Side-chain substitutions in a minibinder against a bacterial ABM domain-containing protein

The target, an ABM domain-containing protein: MKYGQIFTYKLELDSKEEYIKQFVDPFAETISKAKGLISKVWMADFDNQFSSFYLWETKEDMNAFMATPEIDVVAHLPFLKDLKIVAIPVVDEASKITRGI

The starting binder, 93 residues long: NEEEEEELEERVEEIFERAEERLRAKAEENGVSEERFEQVFAKIKRIGREFVKLFKKAGFSVETILKLLRAFLRRIMRSYVENGFSLNFDFND

The two are predicted to dock like this:
Amino acid sequence: MKYGQIFTYKLELDSKEEYIKQFVDPFAETISKAKGLISKVWMADFDNQFSSFYLWETKEDMNAFMATPEIDVVAHLPFLKDLKIVAIPVVDEASKITRGI
Amino acid sequence: NEEEEEELEERVEEIFERAEERLRAKAEENGVSEERFEQVFAKIKRIGREFVKLFKKAGFSVETILKLLRAFLRRIMRSYVENGFSLNFDFND
Repeated sequence: MKYGQIFTYKLELDSKEEYIKQFVDPFAETISKAKGLISKVWMADFDNQFSSFYLWETKEDMNAFMATPEIDVVAHLPFLKDLKIVAIPVVDEASKITRGI
Repeated sequence: NEEEEEELEERVEEIFERAEERLRAKAEENGVSEERFEQVFAKIKRIGREFVKLFKKAGFSVETILKLLRAFLRRIMRSYVENGFSLNFDFND
């Protein structure tokens, strides 16, 4: 069963350039190699709304990702606050209609 | 270069030594056994080394890595103190 996972957080970073350099660059390659990751969308208004959506092949693959040391690092980044994570099963039939899967 | 990597490694170890002294004082204040303290701090060092690897790979300067590492360690140690030095706290949220 596919899972959708949403990270919501605040980043105390001064610009889009700092977001790319301090948040994207250290983690993107590792995330791109995660087993069972179908896609990730990085979302930011560069003010007070930052979020990431992950689409996973299975709950097990998502849970294995959450157990990696890189997530421990992310959770304690000094410029990251108010981290909230929600994980919900994908509704496959509906999502295929809109090319979400 | 090799000189920058050696400097980084030495300064990272100095930061860990100072962090260990600070956290040990907190552990003693809270009645935490030496065995539990050693387990917690070993985990903190493992995570801190992963932080350094990730940011070094991303091309950050030595000074920036060390500045961020100090802040990172202060935050993770506070979490452990607030959670009673539990090896099993959940910070995924």

The binder's second and third helices cover a hydrophobic patch formed by target P26, F27, V73, L77 and P78, bordered by the target's polar Q22, E29, E70, D72 and H76. All structures and outcomes here are computed predictions, not assay results. Each variant is built from the running best, initially the starting binder. Residues belong to the binder unless marked as the target's.

1. F60M+F91L+D93V changes F60, which rests on target K21 and Q22, F91, which lies against target I71 and A75, and D93, which grazes target I85. Following these substitutions, the binder is predicted to bind about as strongly as before, and they are dropped. M60 keeps both partners, L91 shifts to target M66, V93 makes no lasting contact, and F55 reaches target Q22. Gains and losses may cancel.

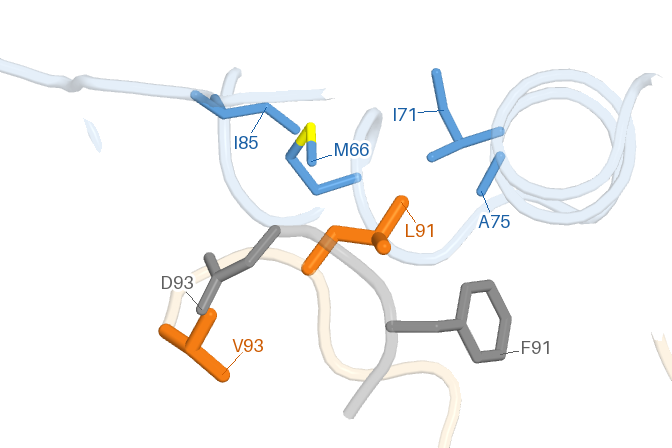
F91L and D93V near target M66, I71, A75 and I85, with the old binder overlaid on the new pose (old side chains gray, new orange, target blue). Throughout, dashed lines are the polar contacts of just the one model drawn; a bond that most other predictions lack is treated as absent in the text.

2. F51Y+L54M+F91R alters F91 together with F51, which touches target V73 and L77, and L54, which touches target F27, E70 and V73. Predicted binding after this change is reduced, so the starting binder stays. No reliable bound arrangement emerges. Adding a hydroxyl and a charge at hydrophobic contacts may be costly.

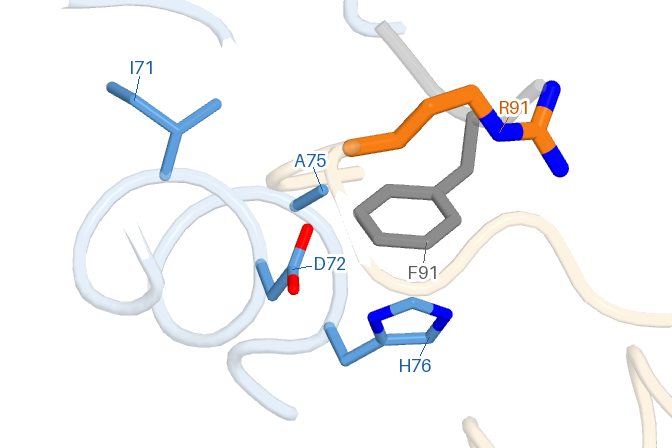
F91R overlaid on the earlier pose, beside target I71, D72, A75 and H76.

3. F51L+S79T replaces the ring against target V73 and L77 and a serine that brushes target H76. This variant is expected to lose much of its affinity and is set aside. Its placement on the target is uncertain, so contacts cannot explain the loss.

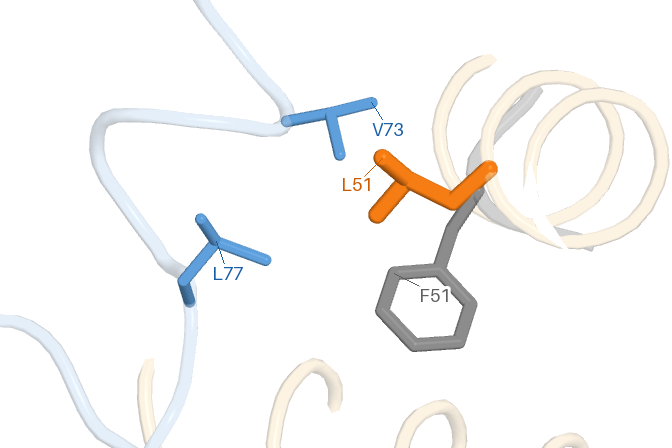
F51L overlaid on the earlier pose, beside target V73 and L77.

4. K43R+F60H+D93N changes K43, which has no lasting target contact, F60, on target K21 and Q22, and D93, near target I85. It leaves the modelled hold on the target far tighter and becomes the running best. H60 retains both partners and adds a hydrogen bond to the backbone of target K21, while F55 gains target Q22. Neither R43 nor N93 engages steadily. Histidine, a ring that can both pack and hydrogen bond, is a plausible cause, although it is not tested alone.

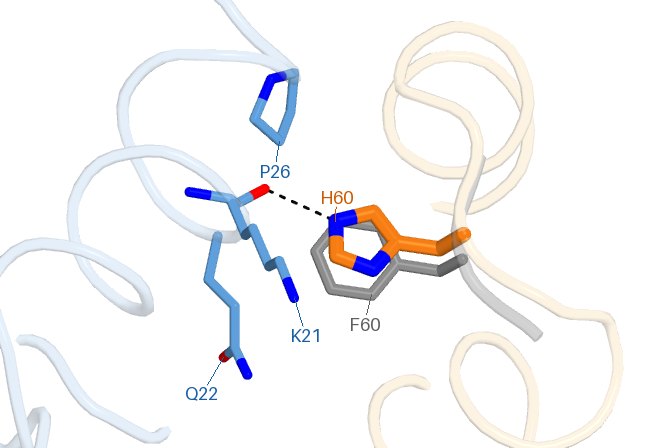
F60H with target K21, Q22 and P26.

5. F55V+F91R removes two rings, one nestled among target Q22, P26, F27 and L77, the other on target I71 and A75. Introducing the pair is predicted to lower binding sharply, and it is discarded. No dependable pose results. Valine may be too short to fill the first site, and arginine too polar for the second.

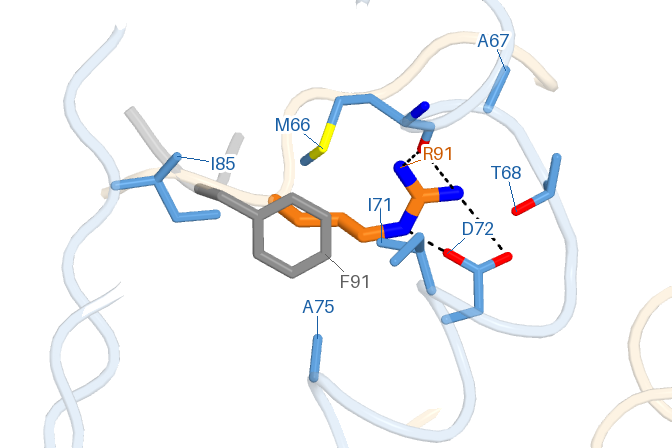
F91R with target M66, I71, D72, A75 and I85.

6. F55Y+F72Y adds hydroxyls to F55, among target Q22, P26, F27 and L77, and F72, on target V73 and H76. Following this change, computed binding is about as strong as before, and the running best stands. Y55 keeps its neighbours and hydrogen bonds to the backbone of target Q22. However, Y72 loses target V73, and R75 and F89 stop packing against target H76, which may offset the new bond.

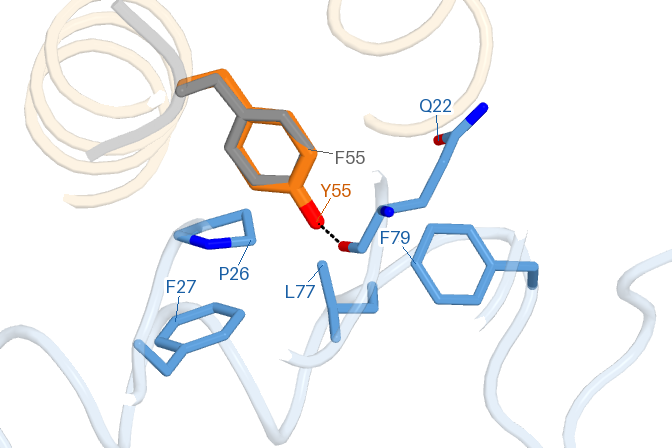
F55Y with target Q22, P26, F27, L77 and F79.

7. L54N+S79K changes L54, against target P26, F27, E70 and V73, and S79, at the edge of target H76. Predicted binding afterwards is reduced, and neither is kept. N54 hydrogen bonds to target E70 but loses target V73, while K79 meets target H76 and F89 leaves it. The new bond probably does not repay placing a polar amide against target P26 and F27.

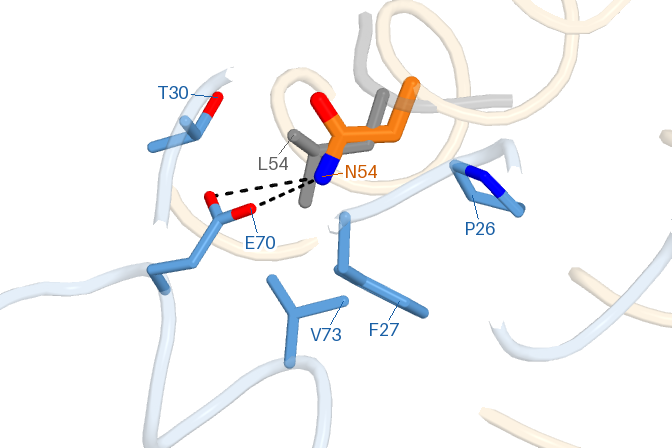
L54N with target P26, F27, T30, E70 and V73.

8. I47T+V62I+F72V changes I47, on target D72 and V73, V62, without a steady partner, and F72, on target V73 and H76. The variant is predicted to gain affinity and becomes the running best. T47 keeps both contacts and hydrogen bonds to target D72. I62 stays unengaged, V72 touches only target H76, L54 loses target V73, and F89 loses target H76. Threonine plausibly suits its mixed surroundings, offering a hydroxyl to the acid and a methyl to the valine, but its share of the gain is unknown.

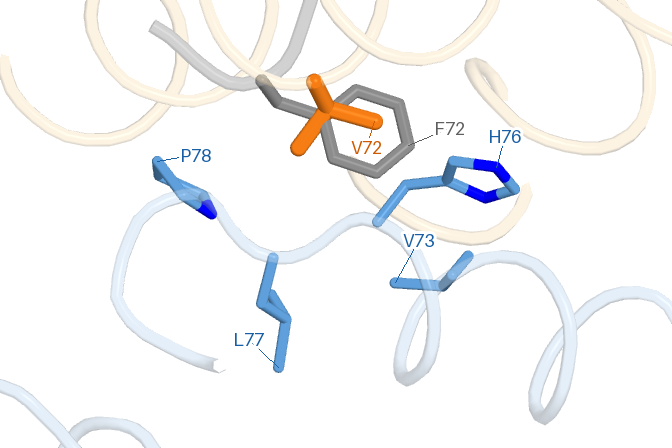
F72V with target V73, H76, L77 and P78.

9. I76F+F89Y enlarges I76, against target H76, and F89, now just brushing target D72. The pair leaves the predicted hold far looser and is dropped. The binder cannot be placed reliably, though one possibility is that a rigid ring at 76 crowds target H76.

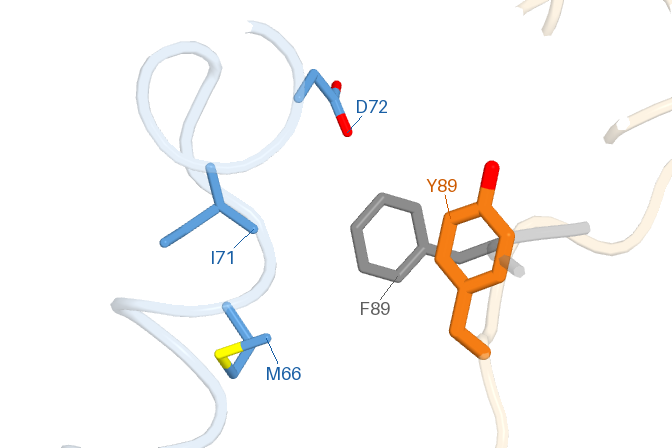
F89Y with target M66, I71 and D72.

10. E50R+F89M changes F89, near target D72, and reverses the charge of E50, which lies along target P69, V73 and the similarly charged E70. Introducing both is expected to lower binding greatly, so neither is retained. Removing a repulsion looks helpful on paper, and without a trustworthy pose the loss remains unexplained.

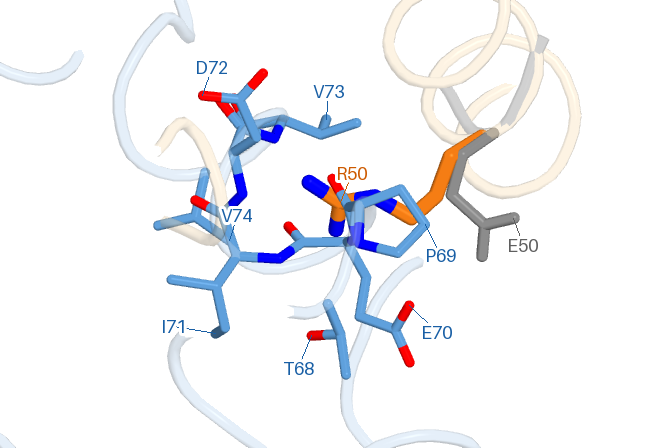
E50R overlaid on the earlier pose, beside target P69, E70 and V73.

11. L54N+R75Y changes L54, on target P26, F27 and E70, and R75, which leans on target H76 and hydrogen bonds to the backbone of target L77 and L80. Following these substitutions, the binder is predicted to bind far more weakly, and they are discarded. No clear pose emerges. Tyrosine probably cannot reproduce the bonds made by arginine's several donors, though N54 may also contribute.

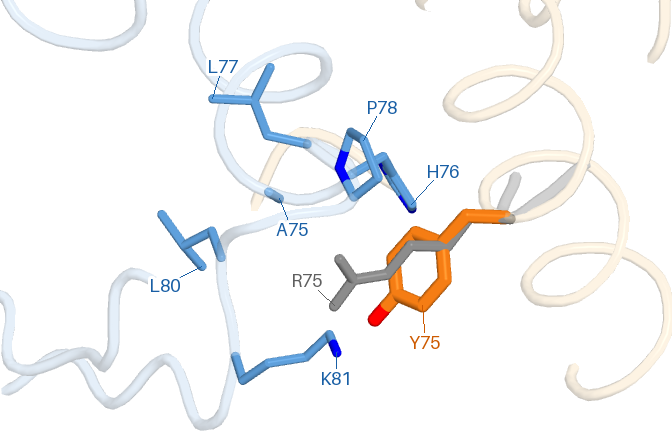
R75Y overlaid on the earlier pose, beside target H76, L77 and L80.

12. E50Y+R75F puts rings in place of E50, along target P69, E70 and V73, and R75, bonded to target L77 and L80. Computed binding after this exchange is greatly reduced, and the running best stands. The bound geometry is uncertain, but phenylalanine's side chain cannot donate hydrogen bonds, a likely handicap at 75.

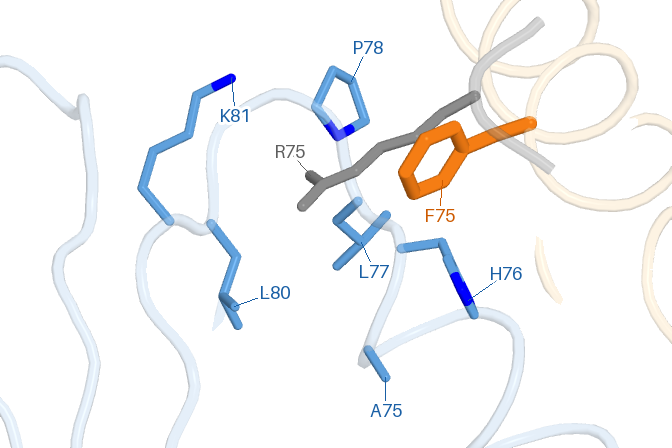
R75F with target H76, L77, P78 and L80.

13. L54H+K57R+R75F changes L54, on target P26, F27 and E70, K57, salt-bridged to target E29 near target K33, and R75, bonded to the target backbone. The variant is expected to lose much of its affinity and is not kept. It finds no settled pose. Since R57 preserves the charge, the other two substitutions are likelier causes.

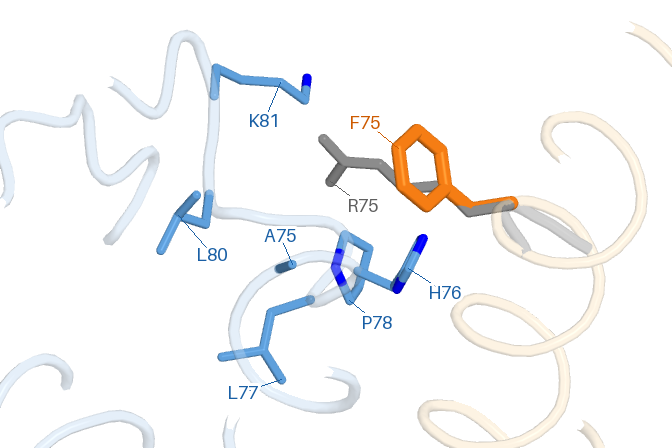
R75F overlaid on the earlier pose, beside target H76, L77 and L80.

14. R18A+K57A+R75A trims R18, with no steady target contact, K57, paired with target E29, and R75, bonded to target L77 and L80. This leaves the modelled hold far looser, and the variant is dropped. No convincing complex forms. Four variants lacking R75 share this result, suggesting that it is an anchor, although none changes it alone.

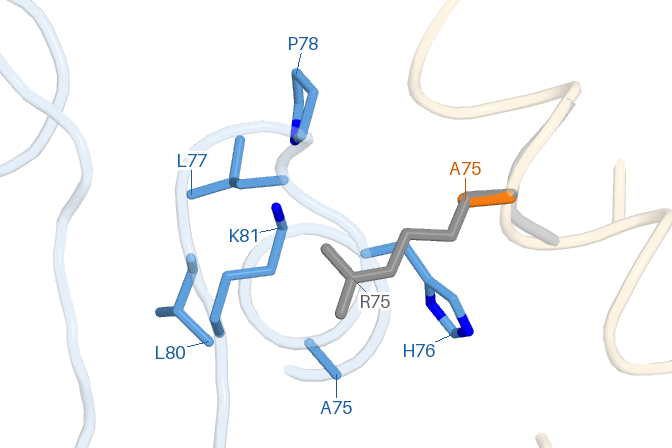
R75A overlaid on the earlier pose, beside target H76, L77 and L80.

15. L54V+F55W shrinks one and enlarges the other of two neighbours covering target P26 and F27. Introducing them is predicted to lower binding steeply, and the running best remains. The pose is unresolved. Valine has less reach than leucine and favors helices less, while tryptophan may be too bulky.

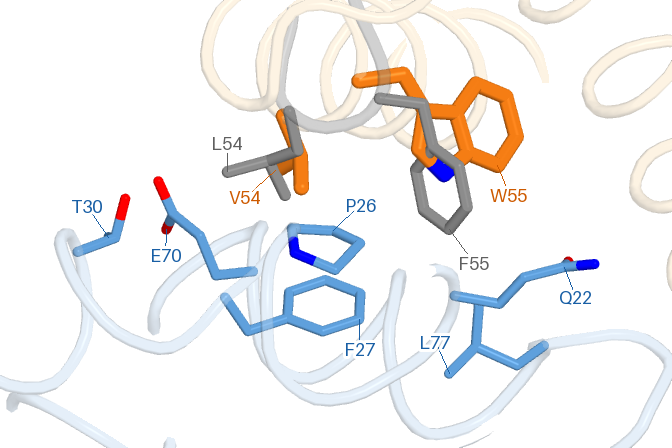
L54V and F55W with target Q22, P26, F27, E70 and L77.

16. F55L+F89M+F91M replaces F55, among target Q22, P26, F27 and L77, F89, grazing target D72, and F91, now on target M66, I71, A75 and I85. Following this change, predicted binding is far weaker, and all three are discarded. There is no reliable pose to inspect, but the loss of flat aromatic packing surfaces may be responsible.

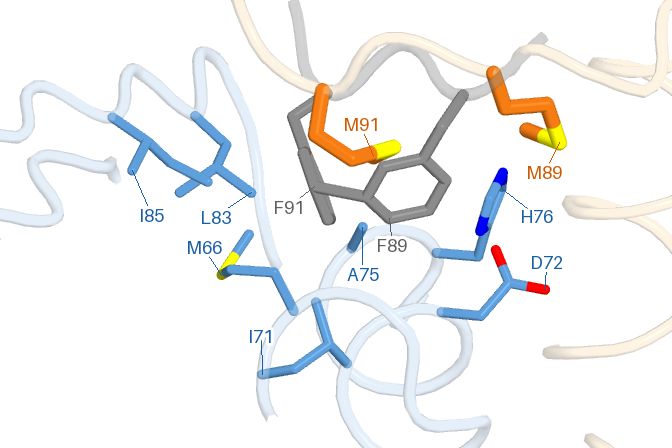
F91M and F89M with target M66, I71, D72, A75 and I85.

17. V32A+F55Y changes a loop valine with no steady target contact and the ring among target Q22, P26, F27 and L77. Predicted binding afterwards is improved, making this the running best. Y55 hydrogen bonds to the backbone of target Q22 while retaining the other three partners, and V72 gains target L77. A32 remains unengaged, so tyrosine is the likelier contributor. In variant 6, F72Y may have masked its benefit.

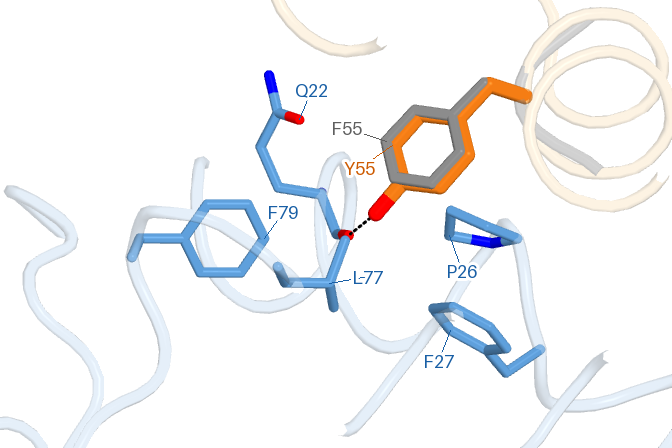
F55Y with target Q22, P26, F27, L77 and F79.

18. L68W+V72Y enlarges L68, which skims target Q22 and P78, and V72, on target H76 and L77. The variant is predicted to lose a great deal of affinity and is set aside. W68 meets target Q22, Y72 meets target V73 and H76, and R43 forms a salt bridge with target D72. However, T47 loses its hydrogen bond to target D72 and its contact with target V73, suggesting that the added bulk shifts the neighbouring helix.

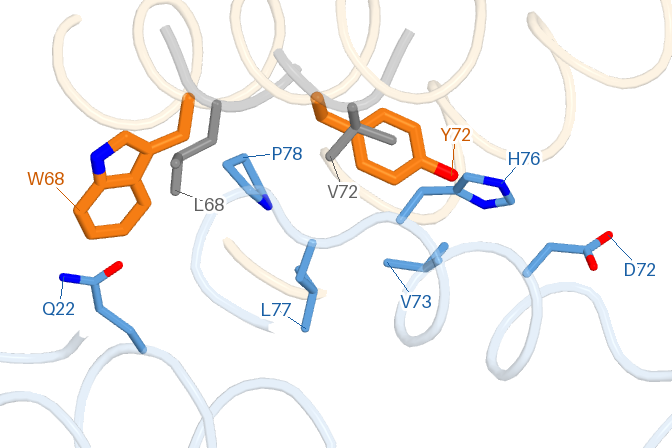
V72Y and L68W with target Q22, D72, V73, H76, L77 and P78.

19. F51A+I76M changes F51, on target V73 and L77, and I76, on target H76. The pair leaves the predicted hold tighter and is carried forward. A51 touches only target V73, M76 stays on target H76, and V72 loses target L77. These contacts do not explain the gain, especially as the earlier variants with tyrosine or leucine at 51 fare worse.

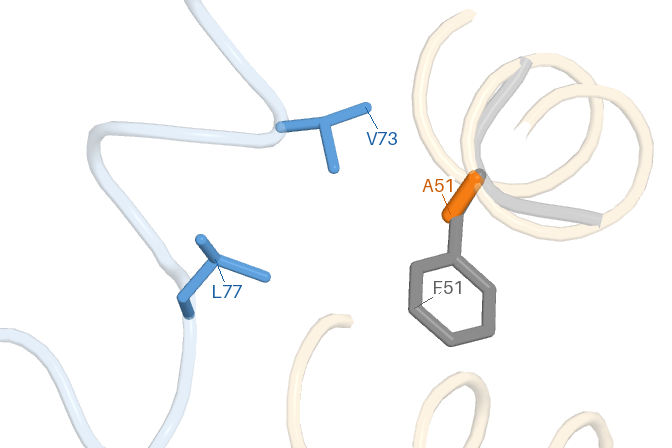
F51A with target V73 and L77.

The best design overall carries V32A+K43R+I47T+F51A+F55Y+F60H+V62I+F72V+I76M+D93N. It is predicted to bind far better than the starting binder, with a confidently modelled interface.

Its sequence: NEEEEEELEERVEEIFERAEERLRAKAEENGASEERFEQVFARIKRTGREAVKLYKKAGHSIETILKLLRAVLRRMMRSYVENGFSLNFDFNN

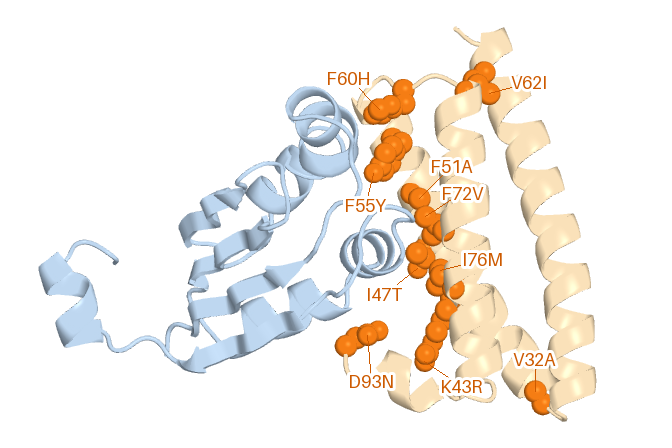
The final complex, with the target pale blue, the binder pale orange and substituted side chains as orange spheres.

Against this target, the predictions favor hydrophobic packing edged with hydrogen bonds. Binder L54 and Y55 cover target P26 and F27, with A58 alongside. Three side chains bond to the target backbone: tyrosine at 55 to target Q22, histidine at 60 to target K21, and arginine at 75 to target L77 and L80. Threonine at 47 and lysine at 57 serve the target acids D72 and E29, and E50 remains despite nearby target E70. Around target V73 and H76, small or flexible side chains are favored: alanine at 51, valine at 72 and methionine at 76.

The predictions argue against replacing R75 or L54, placing valine, leucine or tryptophan at 55, putting arginine at 91, or adding rings at 76 or at 68 and 72 together. Because every variant combines substitutions, each of these preferences is an inference.